The starting design is a 78-residue minibinder set against the AbiEi antitoxin, a transcriptional regulator of a type IV toxin-antitoxin system from Sulfitobacter litoralis. All structures and binding outcomes here are computed, not measured.

Target sequence: MSKASKKSNTSVVDRLRVLGPVFSLQDMVSHFDITAEQASVYMNRWTQTSNIKKFGPGVAFNLLFHPDAEDKHMGLALTKVLRRPFLMVGGSSIYHSGWTTQVHRQMEIAVPIMRGKTSLPKLGSGVRLVARSLRDFNKLNAHLNPDASGGDHIPVVMPAYALADAYIAEKAGKGQGLLTPADEIDKDYLDDSEVENFRSALEDLGASEELIAEAIEEYEDCLDPDSEDSSPGFF

Starting binder sequence: GLTEEQFRELRRRHPEDFQELDRRAKEINRESGDGEEGDDAFERLMREFFEKFKEWYEEEFGDASDVTFNEFLFHLLR

Structure prediction before any mutation:
Amino acid sequence: MSKASKKSNTSVVDRLRVLGPVFSLQDMVSHFDITAEQASVYMNRWTQTSNIKKFGPGVAFNLLFHPDAEDKHMGLALTKVLRRPFLMVGGSSIYHSGWTTQVHRQMEIAVPIMRGKTSLPKLGSGVRLVARSLRDFNKLNAHLNPDASGGDHIPVVMPAYALADAYIAEKAGKGQGLLTPADEIDKDYLDDSEVENFRSALEDLGASEELIAEAIEEYEDCLDPDSEDSSPGFF
Amino acid sequence: GLTEEQFRELRRRHPEDFQELDRRAKEINRESGDGEEGDDAFERLMREFFEKFKEWYEEEFGDASDVTFNEFLFHLLR
């Protein structure tokens, strides 16, 4: 009670107490009946005092009352900041599907980009956004891994499709480090050969016959647990 | 905005239209190949359907000015 003289601390505590683990400027406008400009000032102030951590444009983690929000609520954060569908792709899909033992901390997230020059927001927390046409996004979205999650219900593309998508992007000069090298895939973690699944994914995603042949030659040994004992992701 | 409950209701009321959307999407993939032309055709299809979807939304729920294409895609592709 006598500590009410610390008005700014009391105000921060009172305001953050009613916000969830992830919140937006719009949530603040609604809860506090303030303008977006005022909400932005509060968000900047709270970031500077480490009470929250900004994730992206107008979206933050409420660390004061939810110190584990980044670990537990990333899917909610992506939903609030992107306001469009998204999928885990690239090395993240490979790692979360159990094809590699190498720790993969970066999270690669595909989003659909419509015709025109729509820039992607810059996000924190090790998230990397990857643009795909709506058509390619729809193809990836038809092949989700039901046994994997990126945490907090983030959908994970089947690893054969994630590999095929990354391979095509890499060869088009647009890979941007999405492709898991063959020597990082451990065939001993595969129950069955994935070679035909990878081939089918490349076909579905529109790779030429020449590109498919190159991709299969590069990856067939690491995607086949019965291949000769030359360790694909081994030194 | 567009809620999941609202989306499900409109999908339930218009099953033949959503089936036709799926058929035409598959037709574009088959006919246009995987070039920029196919990407554009696919986007046009989805935007045209979204305009129809907004008309249904207005009939059932009122003003659709808050309903965005990305929200529609979010529910459609989940």

The binder's third and fourth helices lay Phe42, Met46, Phe69, Leu73, Phe74 and Leu77 over a hydrophobic patch formed by target Pro85, Met114, Leu134 and Phe137. Nearby, binder Asp40 forms a salt bridge with target Arg115. Mutations are always in the binder, and each variant is compared with its parent, the best design so far.

## Variant 1

Glu43 touches target Met114 and hydrogen-bonds to Arg115's backbone, while Leu73 and Leu77 cover target Pro85. What follows from Glu43 to Ser, Leu73 to Arg and Leu77 to Ala?

Predicted affinity falls sharply, and no reliable pose emerges. Charge and lost bulk probably suit the hydrophobic patch poorly, though Ser43 may share the blame.

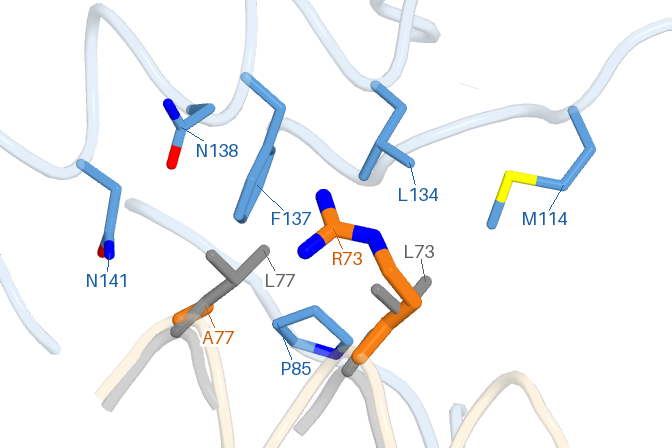
Leu77 to Ala and Leu73 to Arg on the parent's pose near target Pro85 and Leu134, with old side chains gray, new ones orange and target residues blue. Throughout, dashed lines are the polar contacts of just the one model drawn; some don't hold up in repeat predictions, and the text doesn't count them.

## Variant 2

Asn29 rests on target Lys139, Met46 on Leu134, and Leu77 on Pro85 and Phe137. How do Asn29 to Asp, Met46 to Tyr and Leu77 to Met fare?

Predicted affinity rises, making this the parent. Asp29 forms salt bridges with target Arg135 and Lys139, Tyr46 stays on Leu134, and Met77 additionally reaches Leu134 and Asn138. Complementary charge and broader packing may both contribute.

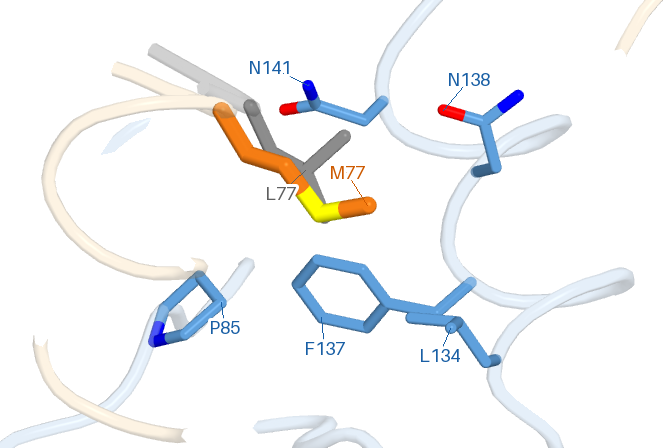
Leu77 to Met beside target Pro85, Leu134, Phe137 and Asn138.

## Variant 3

Arg47 grazes target Met114, Phe74 lies against Arg84 and Pro85, and binder Arg78 has no steady partner. What do Arg47 to Gly, Phe74 to Ala and Arg78 to Lys do?

Predicted affinity holds about level, so the parent stays. Ala74 still touches target Arg84 but leaves Pro85, suggesting the ring is dispensable.

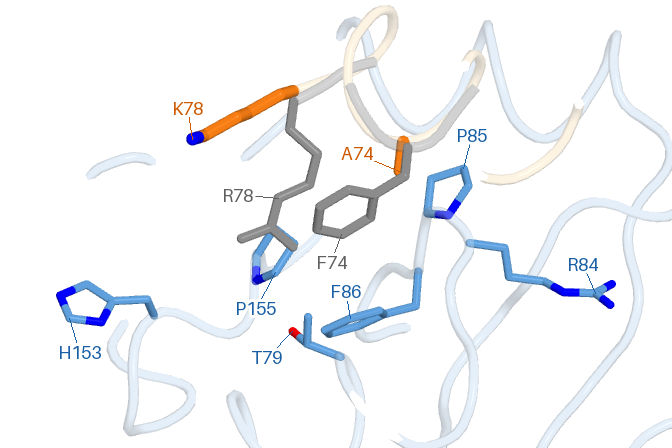
Phe74 to Ala and Arg78 to Lys, with target Arg84, Pro85 and Phe86.

## Variant 4

Glu36 forms a salt bridge with target Arg115, and Tyr46 covers Leu134. What happens with Glu36 to His and Tyr46 to Asp?

There is a steep fall in predicted affinity, and the binder cannot be confidently placed. Removing an acid from beside arginine and adding one beside leucine could each be costly.

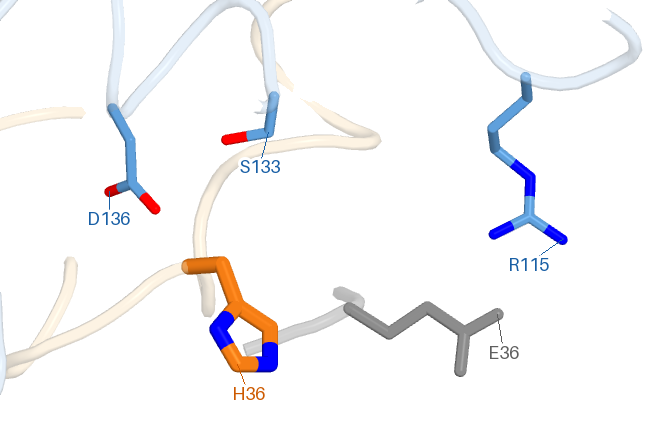
Glu36 to His on the parent's pose, near target Arg115.

## Variant 5

Glu43 meets target Met114 and Arg115's backbone, while Tyr46 meets Leu134. Do Glu43 to Gln and Tyr46 to Trp make a difference?

Predicted affinity falls far below the parent's. With no trustworthy pose, lost charge and an oversized ring are only possible explanations.

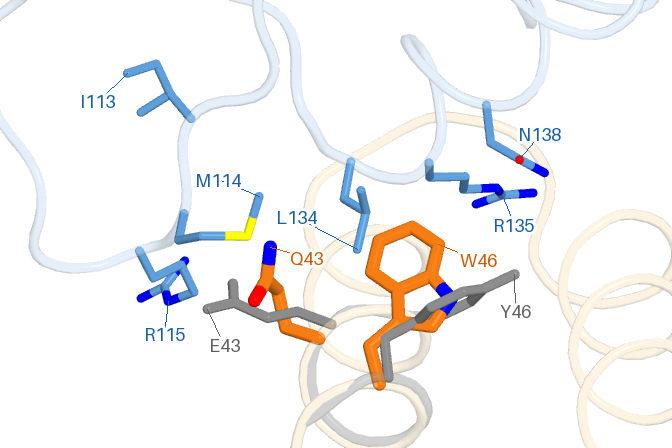
Glu43 to Gln and Tyr46 to Trp on the parent's pose, near target Met114, Arg115 and Leu134.

## Variant 6

Glu43 bonds to target Arg115's backbone, and Leu73 spans Pro85 and Leu134. What comes of Glu43 to Lys with Leu73 to Ala?

Predicted affinity falls heavily, leaving the pose uncertain. Lysine may repel target Arg115, and alanine may leave a hydrophobic gap.

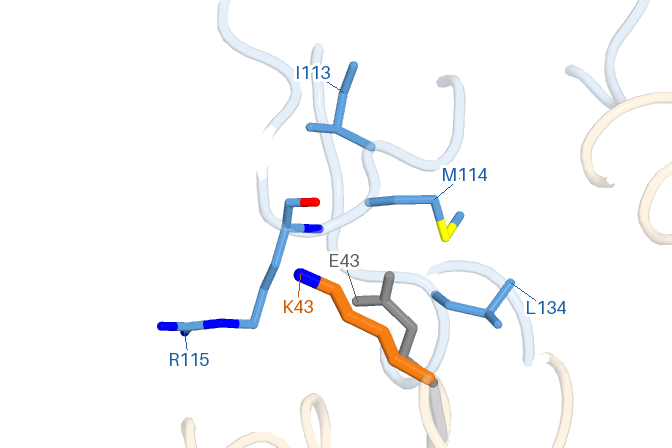
Glu43 to Lys on the parent's pose, near target Met114 and Arg115.

## Variant 7

Glu43 contacts target Met114 and Arg115, and Phe74 contacts Arg84 and Pro85. How do Glu43 to Asp and Phe74 to Tyr compare?

Predicted affinity is essentially unchanged, and the parent remains. Tyr74 adds target Thr79, while Asp43 keeps Met114 but loses the backbone hydrogen bond. Binder Asp39 also releases target Ser133. Charge at position 43 may matter more than its hydrogen bond.

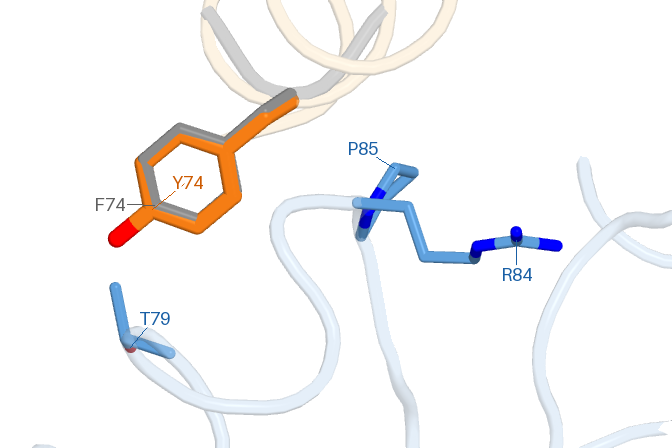
Phe74 to Tyr beside target Thr79, Arg84 and Pro85.

## Variant 8

Ile28 only brushes target Arg135, and binder Arg78 makes no lasting contact. What is the effect of Ile28 to Val and Arg78 to Asn?

Predicted affinity stays about the same, and neither mutation is kept. Neither new residue steadily engages the target, consistent with peripheral positions.

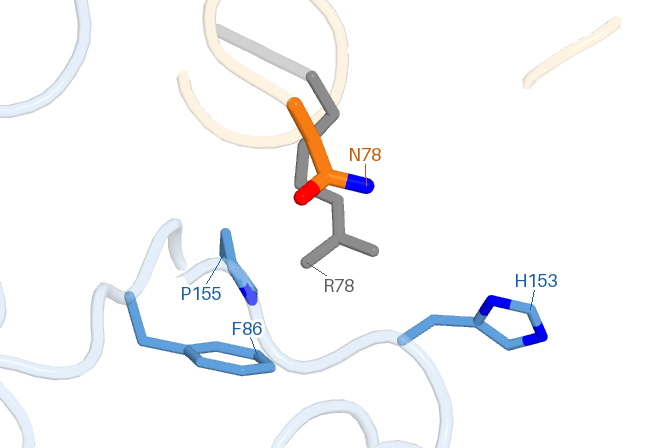
Arg78 to Asn, with target Phe86, His153 and Pro155.

## Variant 9

Asp29 pairs with target Arg135 and Lys139, Glu36 pairs with Arg115, and Phe74 touches Arg84 and Pro85. Where do Asp29 to Lys, Glu36 to Asp and Phe74 to Tyr lead?

They bring a large fall in predicted affinity. Lys29 gains a salt bridge to target Asp204, but the original bridges from positions 29 and 36 vanish. Since Tyr74 is tolerated in variant 7, the reversed charge and shortened acid are likelier causes.

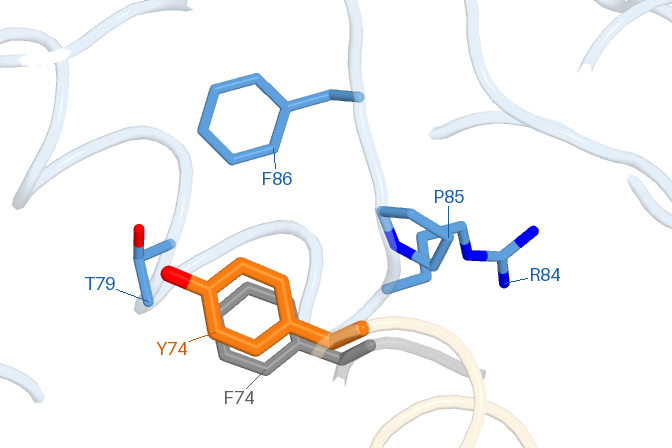
Phe74 to Tyr near target Thr79, Arg84, Pro85 and Phe86.

## Variant 10

Tyr46 and Leu73 both lean on target Leu134. What results from Tyr46 to Phe and Leu73 to Phe?

Predicted affinity falls steeply. Phe73 adds target Pro112, but Phe46 disengages and binder Met77 loses target Leu134. The bulkier residue at 73 may disturb its neighbours, or the missing hydroxyl at 46 may matter.

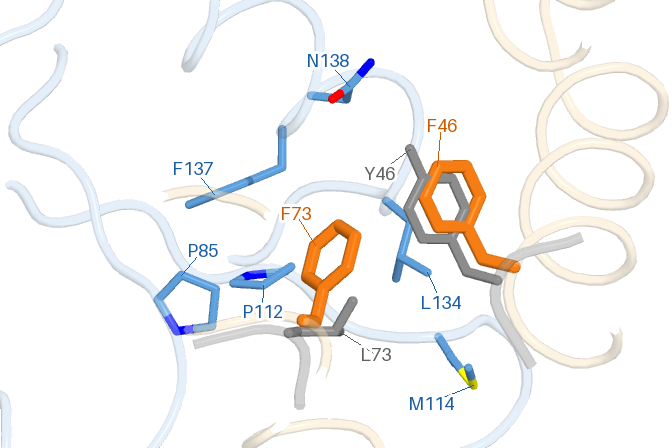
Leu73 to Phe and Tyr46 to Phe around target Pro85, Pro112 and Leu134.

## Variant 11

Gly35 skims target Arg135, while Glu36 and Glu43 engage target Arg115. How does the design respond to Gly35 to Ser, Glu36 to Lys and Glu43 to Val?

Its predicted affinity falls sharply, with no dependable pose. Replacing two acids near one arginine, one with a positive charge, is a plausible cause.

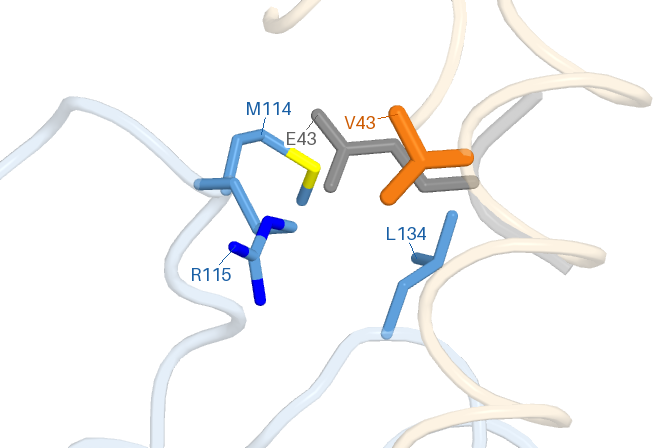
Glu43 to Val on the parent's pose, near target Met114 and Arg115.

## Variant 12

Asp39 hydrogen-bonds to target Ser133, and Arg47 grazes Met114. What about Asp39 to Gly with Arg47 to Asn?

A large fall in predicted affinity follows. Gly39 makes no steady contact, and binder Asp40 stops packing against target Arg115. Variant 7 tolerates similar losses, so lost charge or a glycine-loosened helix may explain more than the contacts do.

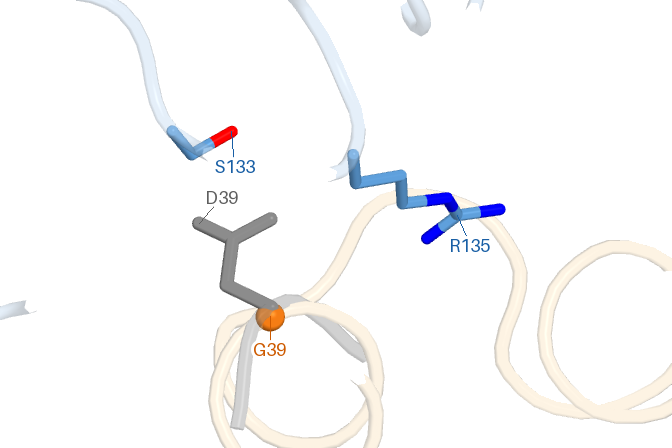
Asp39 to Gly beside target Ser133 and Arg135.

## Variant 13

Ser32 makes a backbone hydrogen bond to target Arg135, and Arg47 lightly touches Met114. What do Ser32 to Tyr and Arg47 to Gln bring?

Predicted affinity rises, and this variant becomes the parent. Tyr32 keeps the bond and Gln47 remains marginal, so the contacts do not explain the gain.

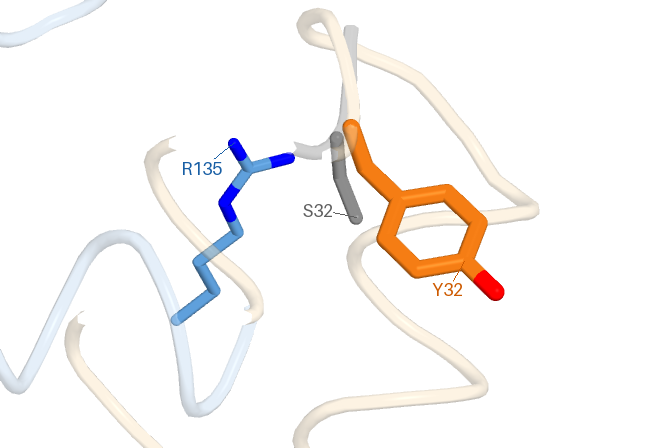
Ser32 to Tyr beside target Arg135.

## Variant 14

Phe42 sits on target Leu134, Arg135 and Asn138, Asn70 on Arg84, and Met77 across the hydrophobic patch. How do Phe42 to His, Asn70 to Trp and Met77 to Val perform?

Predicted affinity falls greatly. His42 hydrogen-bonds to target Asn138 and Trp70 reaches Pro112, Ile113 and Met114, but Val77 loses Leu134, Phe137 and Asn138. The added contacts apparently cannot offset thinner, more polar central packing.

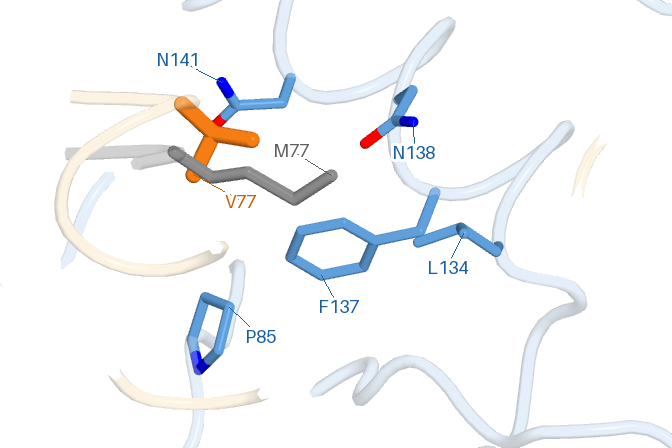
Met77 to Val among target Pro85, Leu134, Phe137 and Asn141.

## Variant 15

Gly35 brushes target Arg135, and Glu71 forms a salt bridge with target Arg83. What follows Gly35 to Met and Glu71 to Ala?

Predicted affinity falls. Met35 adds little contact, the bridge disappears, and binder Tyr32 loses its bond to target Arg135. Lost charge pairing or a less flexible loop could be responsible.

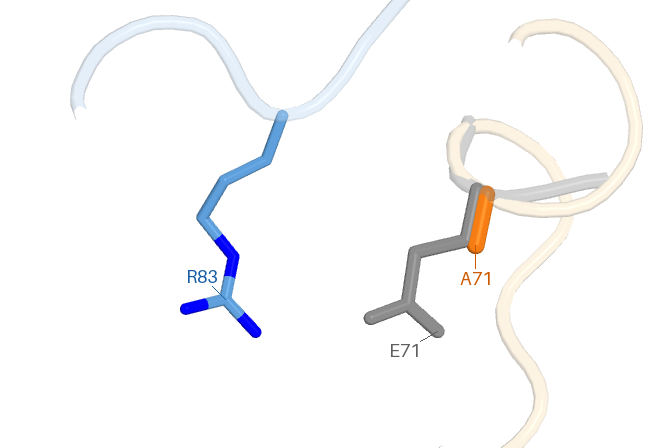
Glu71 to Ala beside target Arg83.

## Variant 16

Asp39 bonds to target Ser133, Glu71 pairs with Arg83, and binder Arg78 lacks a steady contact. What happens with Asp39 to Ser, Glu71 to Met and Arg78 to Lys?

The result is a fall in predicted affinity. Ser39 scarcely reaches target Ser133, and Met71 touches Arg83 without a salt bridge. Lys78 is tolerated in variant 3, which points toward the missing acids.

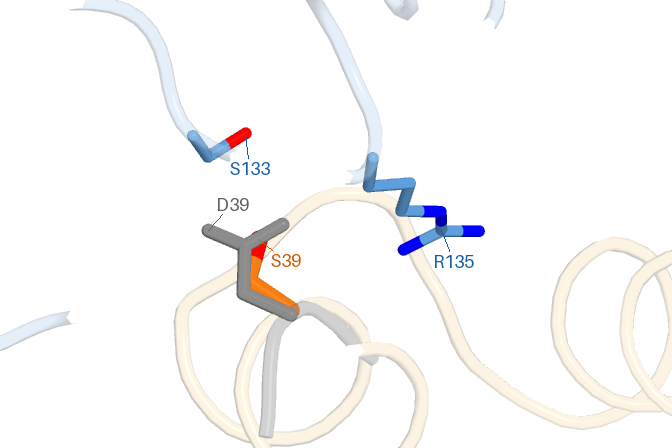
Asp39 to Ser beside target Ser133 and Arg135.

## What the predictions favor

Variant 13 is best overall, with predicted affinity far above the start. It carries Asn29 to Asp, Ser32 to Tyr, Met46 to Tyr, Arg47 to Gln and Leu77 to Met.

Final binder sequence: GLTEEQFRELRRRHPEDFQELDRRAKEIDREYGDGEEGDDAFERLYQEFFEKFKEWYEEEFGDASDVTFNEFLFHLMR

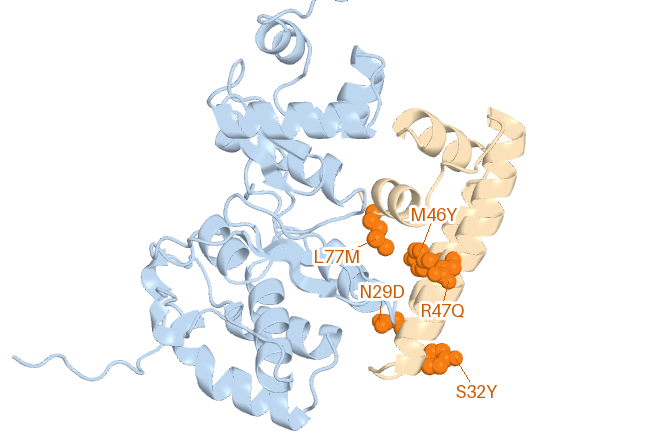
The final complex, with the target pale blue, the binder pale orange and side chains that differ from the start as orange spheres.

Because mutations always come in groups, individual preferences are inferences. The predictions favor a hydrophobic centre over target Pro85, Leu134 and Phe137, built from aromatic Phe42 and Tyr46, medium-sized Leu73 and long, flexible Met77. Around it they favor binder acids: Asp29 facing target Arg135 and Lys139, Glu36, Asp40 and Glu43 (or Asp43) near Arg115, Asp39 by Ser133, and Glu71 facing Arg83. Binder positions 28, 47, 74 and 78 appear more forgiving.

The changes to avoid are neutralizing or reversing those acids, putting charge into the centre, and shrinking or overfilling its side chains.